Researcher: How does a nanobody grip a surface where exposed leucines and isoleucines sit among charged side chains and loop backbone that needs hydrogen-bond partners? The target is a BON domain-containing protein from Planctomycetota.

Target sequence: MNSDALTEPSVEQLEALVQRRLRGPVRNLRLLVGDQGLILQGQSSTYYAKQLAQHTAMEITGLAILANEIEVR

Starting nanobody: DVQLVESGGGLVQAGGSLGLSCAASGTISGYNIMGWYRQAPGKQREMVATSLSSSIKNYADSAKGRFTISRDNAKNTVYLQMNSLKPEDTAVYYCNYRAIDLDDPPVNYWGQGTQVTVSS

Co-folded model of the target and the binder:
Amino acid sequence: MNSDALTEPSVEQLEALVQRRLRGPVRNLRLLVGDQGLILQGQSSTYYAKQLAQHTAMEITGLAILANEIEVR
Amino acid sequence: DVQLVESGGGLVQAGGSLGLSCAASGTISGYNIMGWYRQAPGKQREMVATSLSSSIKNYADSAKGRFTISRDNAKNTVYLQMNSLKPEDTAVYYCNYRAIDLDDPPVNYWGQGTQVTVSS
């Protein structure tokens, strides 16, 4: 009876999951997924929010962070 | 709950190859990321390869060029082809199933591990 197949997330779904967990401390969050890990982009008002986004993305995806390009303004 | 069964481990000479497989069963729902981790005695478990999808894959520096992860979503299975094996690849290799849900934290399931031993 268990015929369900594995379902792959899209990059956009991963972005939405990360954004959902952050409850909006980072605006315009983008995840660029490459062969060496993730690059984060977006804007935040605090360094704490920038680092929280990085931890959240690592937690959800299990991938290394190649660069955190979120701009603190 | 998700059950993971690894197979394909064993003893191989340096320079050799092994193929690992991991079949997932049980309650499979939502989105999932699958991968391979390894742990050598006295060391922390480390990522070897992760497959977010059939086309999006990430490898540890130590695995790049030698290891290839692939997945067969219809068979609920992830594979790790390991070529050009070195003694430092000796470890217990664990399959990881990361269940991703919109409302809950990710849940990680682990297999029991399969031993890979590379002799010089």

Modeller: It has to cover the greasy groups without stranding the polar ones. The structures here are computed, so every effect on binding is a prediction too. Numbering runs sequentially along each chain, without an antibody scheme.

Researcher: Is the binder variant G30K/M34S/I100L an improvement over the start?

Modeller: No, it is a predicted step backward. Originally, G30 grazes target T7, M34 rests against target L6, and I100 meets target L17 and I60. The variant has no reliable pose. Serine may cover L6 poorly, or lysine may strain a turn suited to glycine, but neither is isolated. The start remains the incumbent, the design each round builds on.

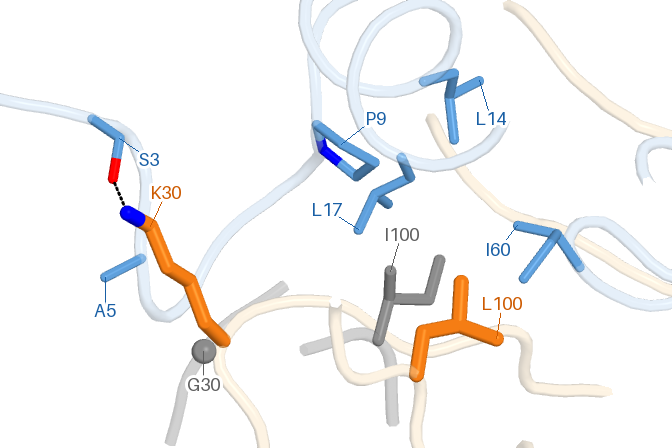
I100L and G30K are shown near target A5, P9, L17 and I60, with old side chains gray, new ones orange and target residues blue. Throughout, dashed lines are the polar contacts of just the one model drawn; the description keeps to bonds found in a majority of the models.

Researcher: Evaluate I28S/S53K: better binder, worse or equivalent?

Modeller: Worse, by prediction. In the incumbent, I28 lies against target L6 and S53 against target E8. Lysine might seem a natural partner for that glutamate, but no dependable pose supports a pairing. Its bulk, or lost hydrophobic cover at 28, could be responsible.

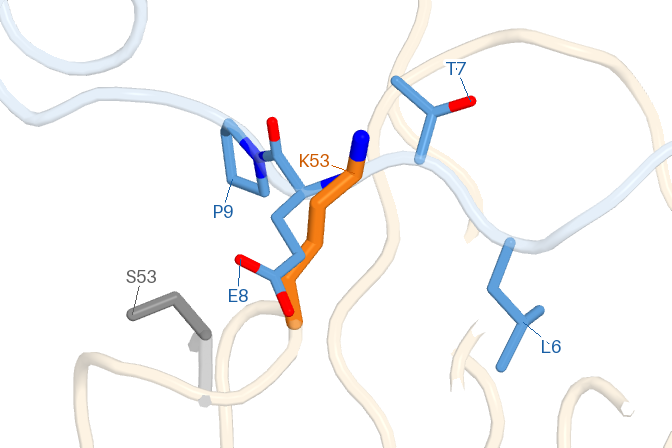
S53K is overlaid on the earlier pose beside target L6, T7, E8 and P9.

Researcher: Classify the effect of S53D/I100G/D103E on affinity.

Modeller: Detrimental, as modelled. The variant's placement is uncertain, so I can only infer why. Aspartate brings negative charge toward target E8, glycine removes the side chain covering target L17 and I60, and glutamate lengthens the binder's half of a salt bridge to target R20.

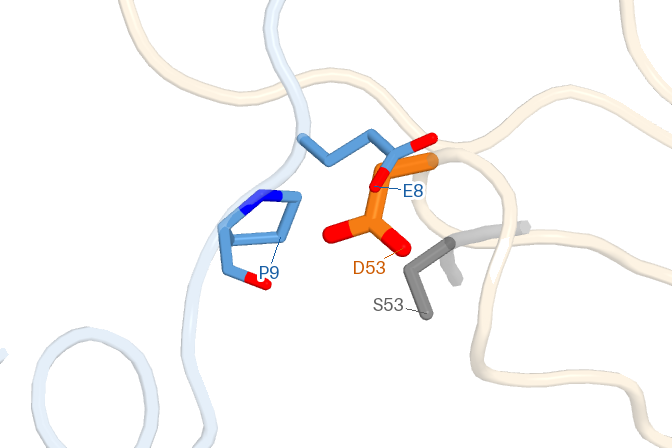
S53D is overlaid on the earlier pose beside target E8 and P9.

Researcher: What would you expect from S54N/Y59D/R98K?

Modeller: Expect weaker binding, likely. The incumbent's S54 hydrogen-bonds to target E8, Y59 brushes target D35, and R98 bonds to the target's E59 backbone while leaning on T61. The new contacts are unresolved. Altered reach could spoil those bonds, and aspartate could repel D35.

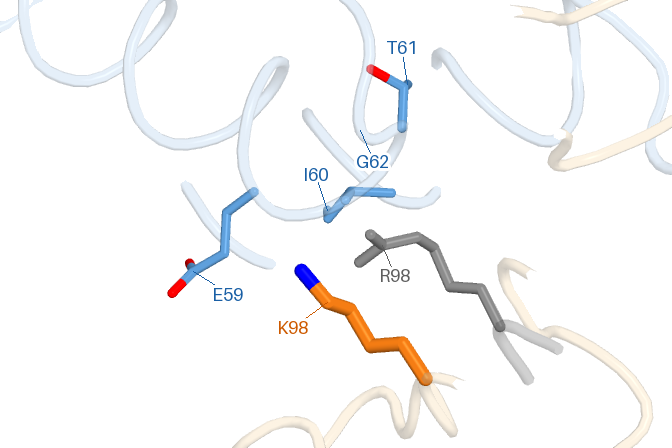
R98K is shown with target E59, I60, T61 and G62.

Researcher: Your verdict on Y31W/I100L/L102E: help, hindrance or neither?

Modeller: A large predicted help, and the new incumbent. W31 keeps tyrosine's contacts with target T7, E8, P9 and Q13, though without the Q13 hydrogen bond here. L100 retains target L17 and I60 and also reaches P9. E102 leaves L17 to lie along target R20, keeping its backbone hydrogen bond to that arginine. Binder N32 gains a bond to the target's T7 backbone, and binder P106 meets target E59.

A broader ring and differently branched leucine may fit more snugly, while glutamate suits a positive neighbour. The credit cannot be divided, and I100L also appears in the first round's losing combination.

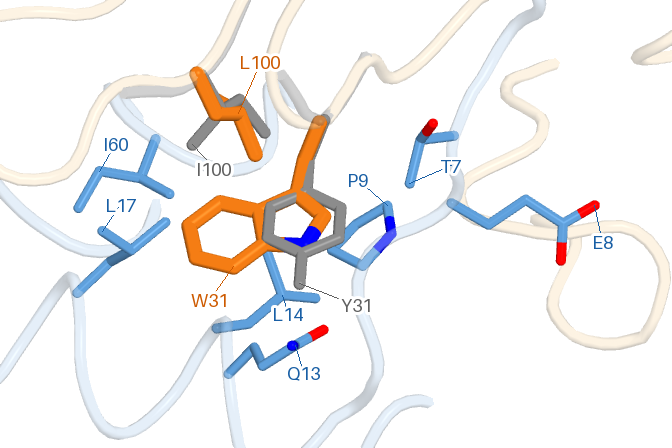
Y31W and I100L are shown with target T7, E8, P9, Q13, L17 and I60.

Researcher: Is N32H/P106V a favourable change?

Modeller: No, it is computed to be strongly unfavourable. N32 touches target L6 and bonds to the T7 backbone through both its main chain and side chain. P106 sits against target E59 and I60. No trustworthy pose emerges. Histidine may misfit the amide's place, and valine may loosen a CDR3 loop that proline stiffens.

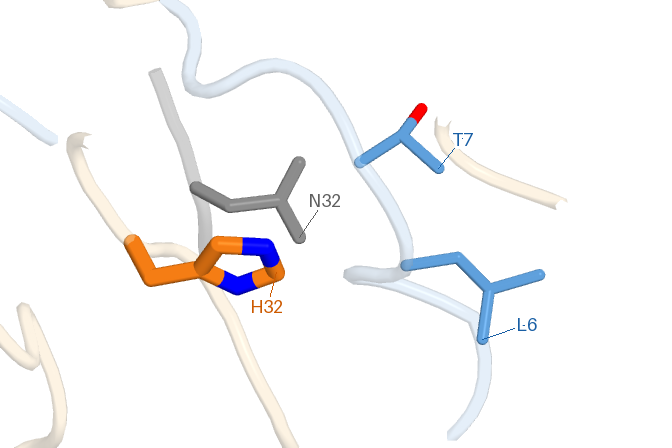
N32H is shown beside target L6 and T7.

Researcher: Does G30N/L100F improve on the incumbent?

Modeller: No, the prediction is a large step backward. G30 skims target T7, while L100 nestles among target P9, L17 and I60. Phenylalanine may be too bulky there, or asparagine may restrict the CDR1 backbone. Without a reliable pose, both remain guesses.

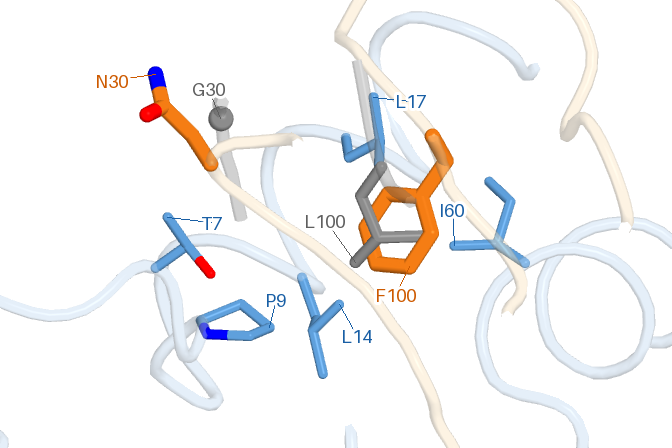
L100F and G30N are shown with target T7, P9, L14, L17 and I60.

Researcher: Evaluate N58V: better, worse or equivalent?

Modeller: A far better predicted binder, so it is carried forward. In CDR2, N58 hydrogen-bonds to the target's G34 and D35 backbone and touches L63. Valine gives up those bonds, keeps L63 and adds target Q36, while binder L52 gains target L14. Hydrogen bonds must repay the cost of shedding water, so a compact hydrophobe may be the better bargain beside L63.

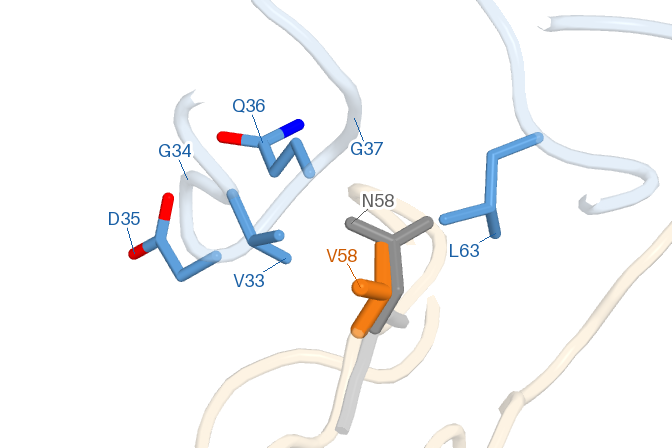
N58V is shown with target G34, D35, Q36 and L63.

Researcher: Is S53T enhancing, neutral or detrimental?

Modeller: Neutral for predicted affinity, so serine stays. Both residues lie against target E8, and binder L52 loses its contact with target L14. The extra methyl seems tolerated without adding anything useful.

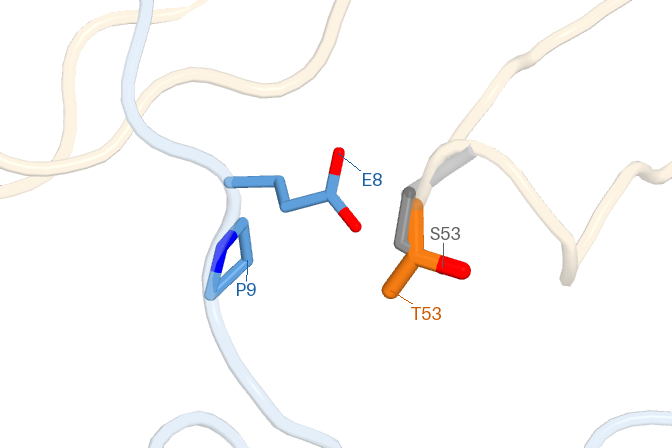
S53T is shown beside target E8 and P9.

Researcher: What would you expect from S53K/Y59P/P105L?

Modeller: Expect much weaker binding. K53 only grazes target E8 and V11, forming no salt bridge. Proline, which lacks a backbone NH, loses Y59's main-chain bond to target D35. Position 105 stays marginal beside target R21. Binder W31 trades target E8 and Q13 for L14, and binder N32 leaves target L6. This suggests a shifted interface that new contacts with target G62 and L63 cannot rescue.

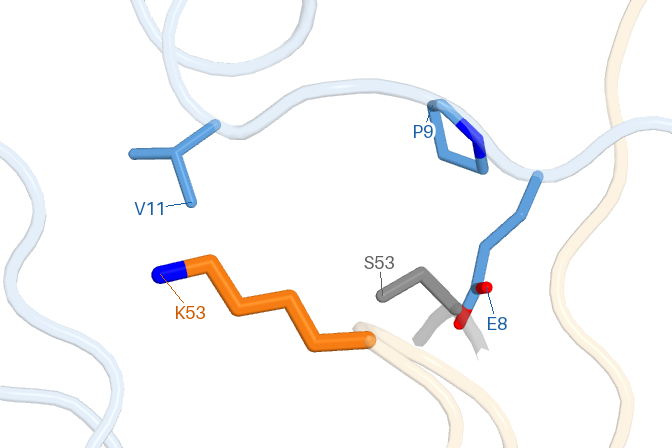
S53K is shown with target E8, P9 and V11.

Researcher: Is I28T/S53T a help or a hindrance?

Modeller: Neither, really, in the prediction, and the incumbent stays. T53 still meets target E8, while T28 gives up isoleucine's contacts with target D4 and L6. Those contacts apparently contribute little in this setting.

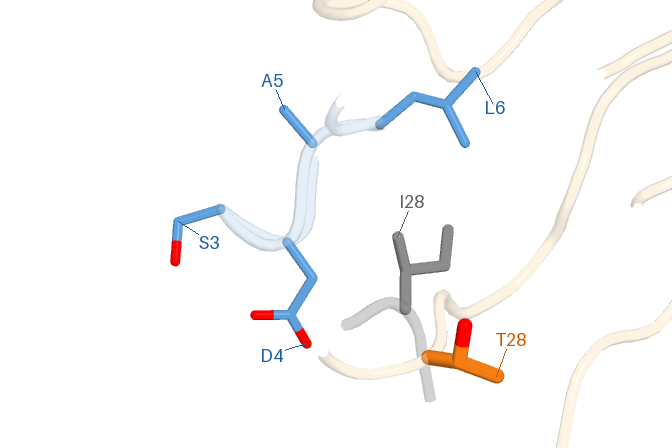
I28T is shown with target S3, D4, A5 and L6.

Researcher: Would you call I28F/I56T favourable?

Modeller: Yes, favourable as modelled, and it becomes the incumbent. F28 keeps target D4 and L6, adds A5 and makes a main-chain hydrogen bond with S3. T56 touches target V33 just as isoleucine does. Binder I33 loses target T61, and binder N73 loses its backbone bond to target L6. The ring plausibly gives the target's N-terminal stretch a broader platform, though T56 may contribute too.

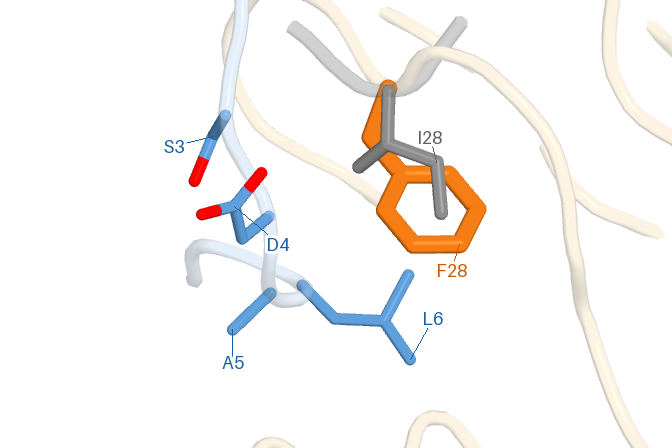
I28F is shown with target S3, D4, A5 and L6.

Researcher: Is F28Y/N32K/S53D an improvement?

Modeller: No, predicted binding slips back. Y28 has no lasting target contact, perhaps because its hydroxyl fits poorly. K32 keeps target L6 and the main-chain bond to T7, but loses asparagine's side-chain bond. D53 puts a negative charge close to target E8. Any of these could outweigh the contacts gained elsewhere with target T7 and T61.

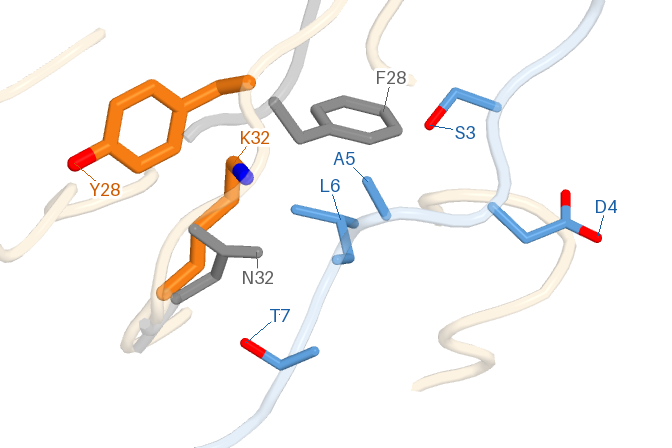
N32K and F28Y are shown along target S3 through T7.

Researcher: How do you evaluate M34I?

Modeller: A worse binder, by prediction. Both side chains touch target L6, so the contacts alone don't explain it. Flexible, unbranched methionine may simply fit better than isoleucine.

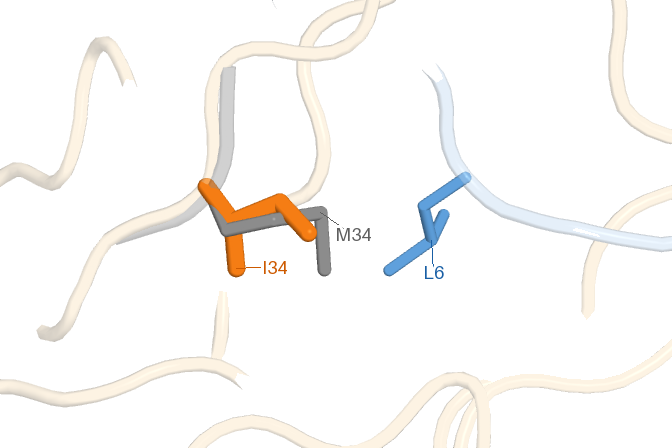
M34I is shown beside target L6.

Researcher: Classify N32I/V58H.

Modeller: Detrimental to computed affinity. I32 keeps target L6 and the main-chain bond to T7, but its side chain cannot hydrogen-bond. H58 retains target Q36 and L63 and bonds to the G34 and D35 backbone, recalling the earlier asparagine. Although binder K64 and N73 gain bonds, binder F28 loses target D4 and A5, and binder Y59 loses its bond to target D35. The new polar contacts seem not to repay these disturbances.

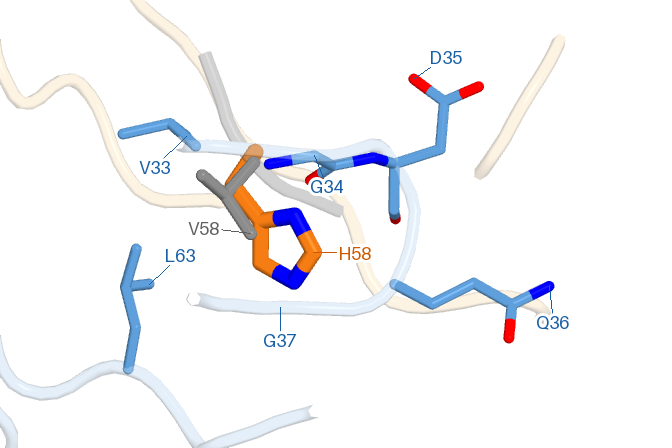
V58H is shown with target G34, D35, Q36 and L63.

Researcher: What should I expect from S53E?

Modeller: Expect weaker binding, probably. Serine rests on target E8, whereas glutamate meets target S10 and makes a backbone bond with P9. Binder I33 gains target P9 and T61, but binder W31, N32 and L52 lose target E8, L6 and L63 respectively. Extra length or repulsion from E8 may displace the target's loop.

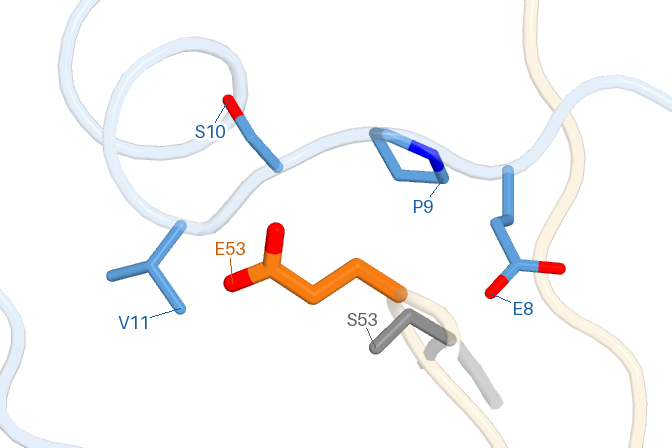
S53E is shown with target E8, P9, S10 and V11.

Researcher: Your verdict on L52Q/V58A/R98E?

Modeller: A major predicted hindrance. In the incumbent, L52 covers target L14, V33 and L63, V58 adjoins target Q36 and L63, and R98 bonds to the target's E59 backbone. The variant cannot be placed reliably. Glutamine and alanine presumably thin the hydrophobic cover, while glutamate replaces a hydrogen-bond donor with negative charge near E59.

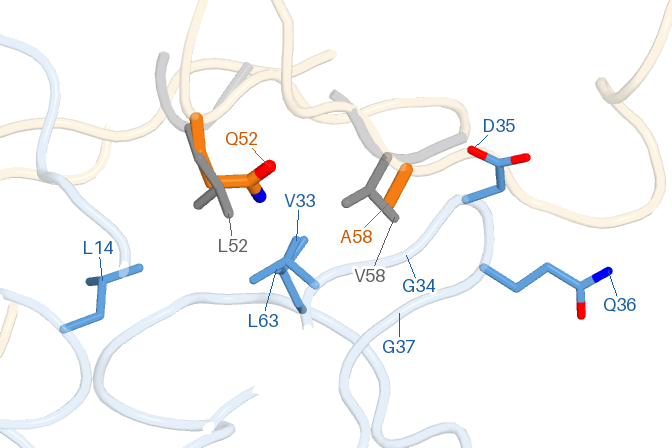
L52Q and V58A are shown with target L14, V33, Q36 and L63.

Researcher: Is P106K favourable?

Modeller: No, it is predicted to be strongly unfavourable. Proline sits against target I60, while lysine finds no stable partner. Target R20 gains a salt bridge with binder E102, but loses its bridge to binder D103 and its bond to the E102 backbone. That rearrangement suggests proline also holds CDR3 in shape.

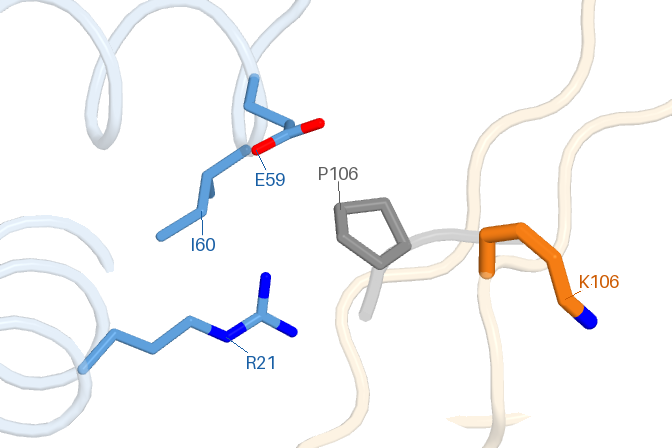
P106K is shown with target R21, E59 and I60.

Researcher: Which design comes out best overall?

Modeller: The one carrying I28F/Y31W/I56T/N58V/I100L/L102E. It is predicted to bind far better than the start, with a confidently modelled interface.

Final sequence: DVQLVESGGGLVQAGGSLGLSCAASGTFSGWNIMGWYRQAPGKQREMVATSLSSSTKVYADSAKGRFTISRDNAKNTVYLQMNSLKPEDTAVYYCNYRALDEDDPPVNYWGQGTQVTVSS

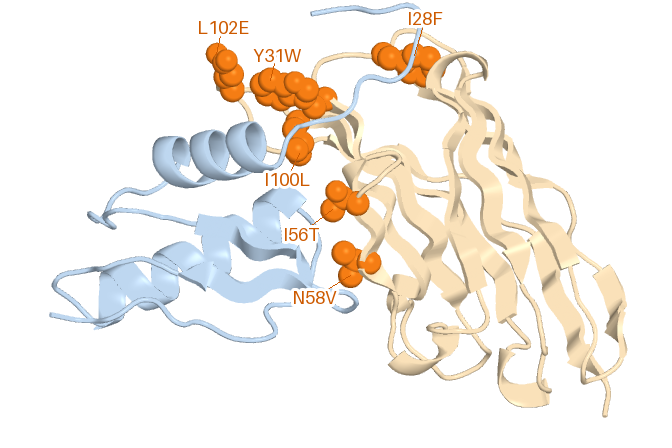
The final complex shows the target in pale blue and the binder in pale orange, with side chains that differ from the start as orange spheres.

Researcher: So what does this target want from a binder?

Modeller: Along the target's N-terminal stretch, the predictions favour designs with aromatic F28 and W31, asparagine at 32 bonding to the target's T7 backbone, and methionine at 34 against target L6. Binder S54, R71 and N73 already engage target E8, and neighbouring position 53 does best small and uncharged, as serine or threonine.

Around target L63, they favour hydrophobic L52 and compact V58, with valine the clearest individual gain. Against the target's helices, they favour L100 and P106 on target I60, R98 bonding to the target's E59 backbone, and acidic E102 and D103 beside target R20. Many of these preferences come from combined mutations and remain tentative.

The predictions argue against charge at 53, isoleucine at 34, replacing N32 or P106, and accepting extra hydrogen bonds at the expense of a close hydrophobic fit.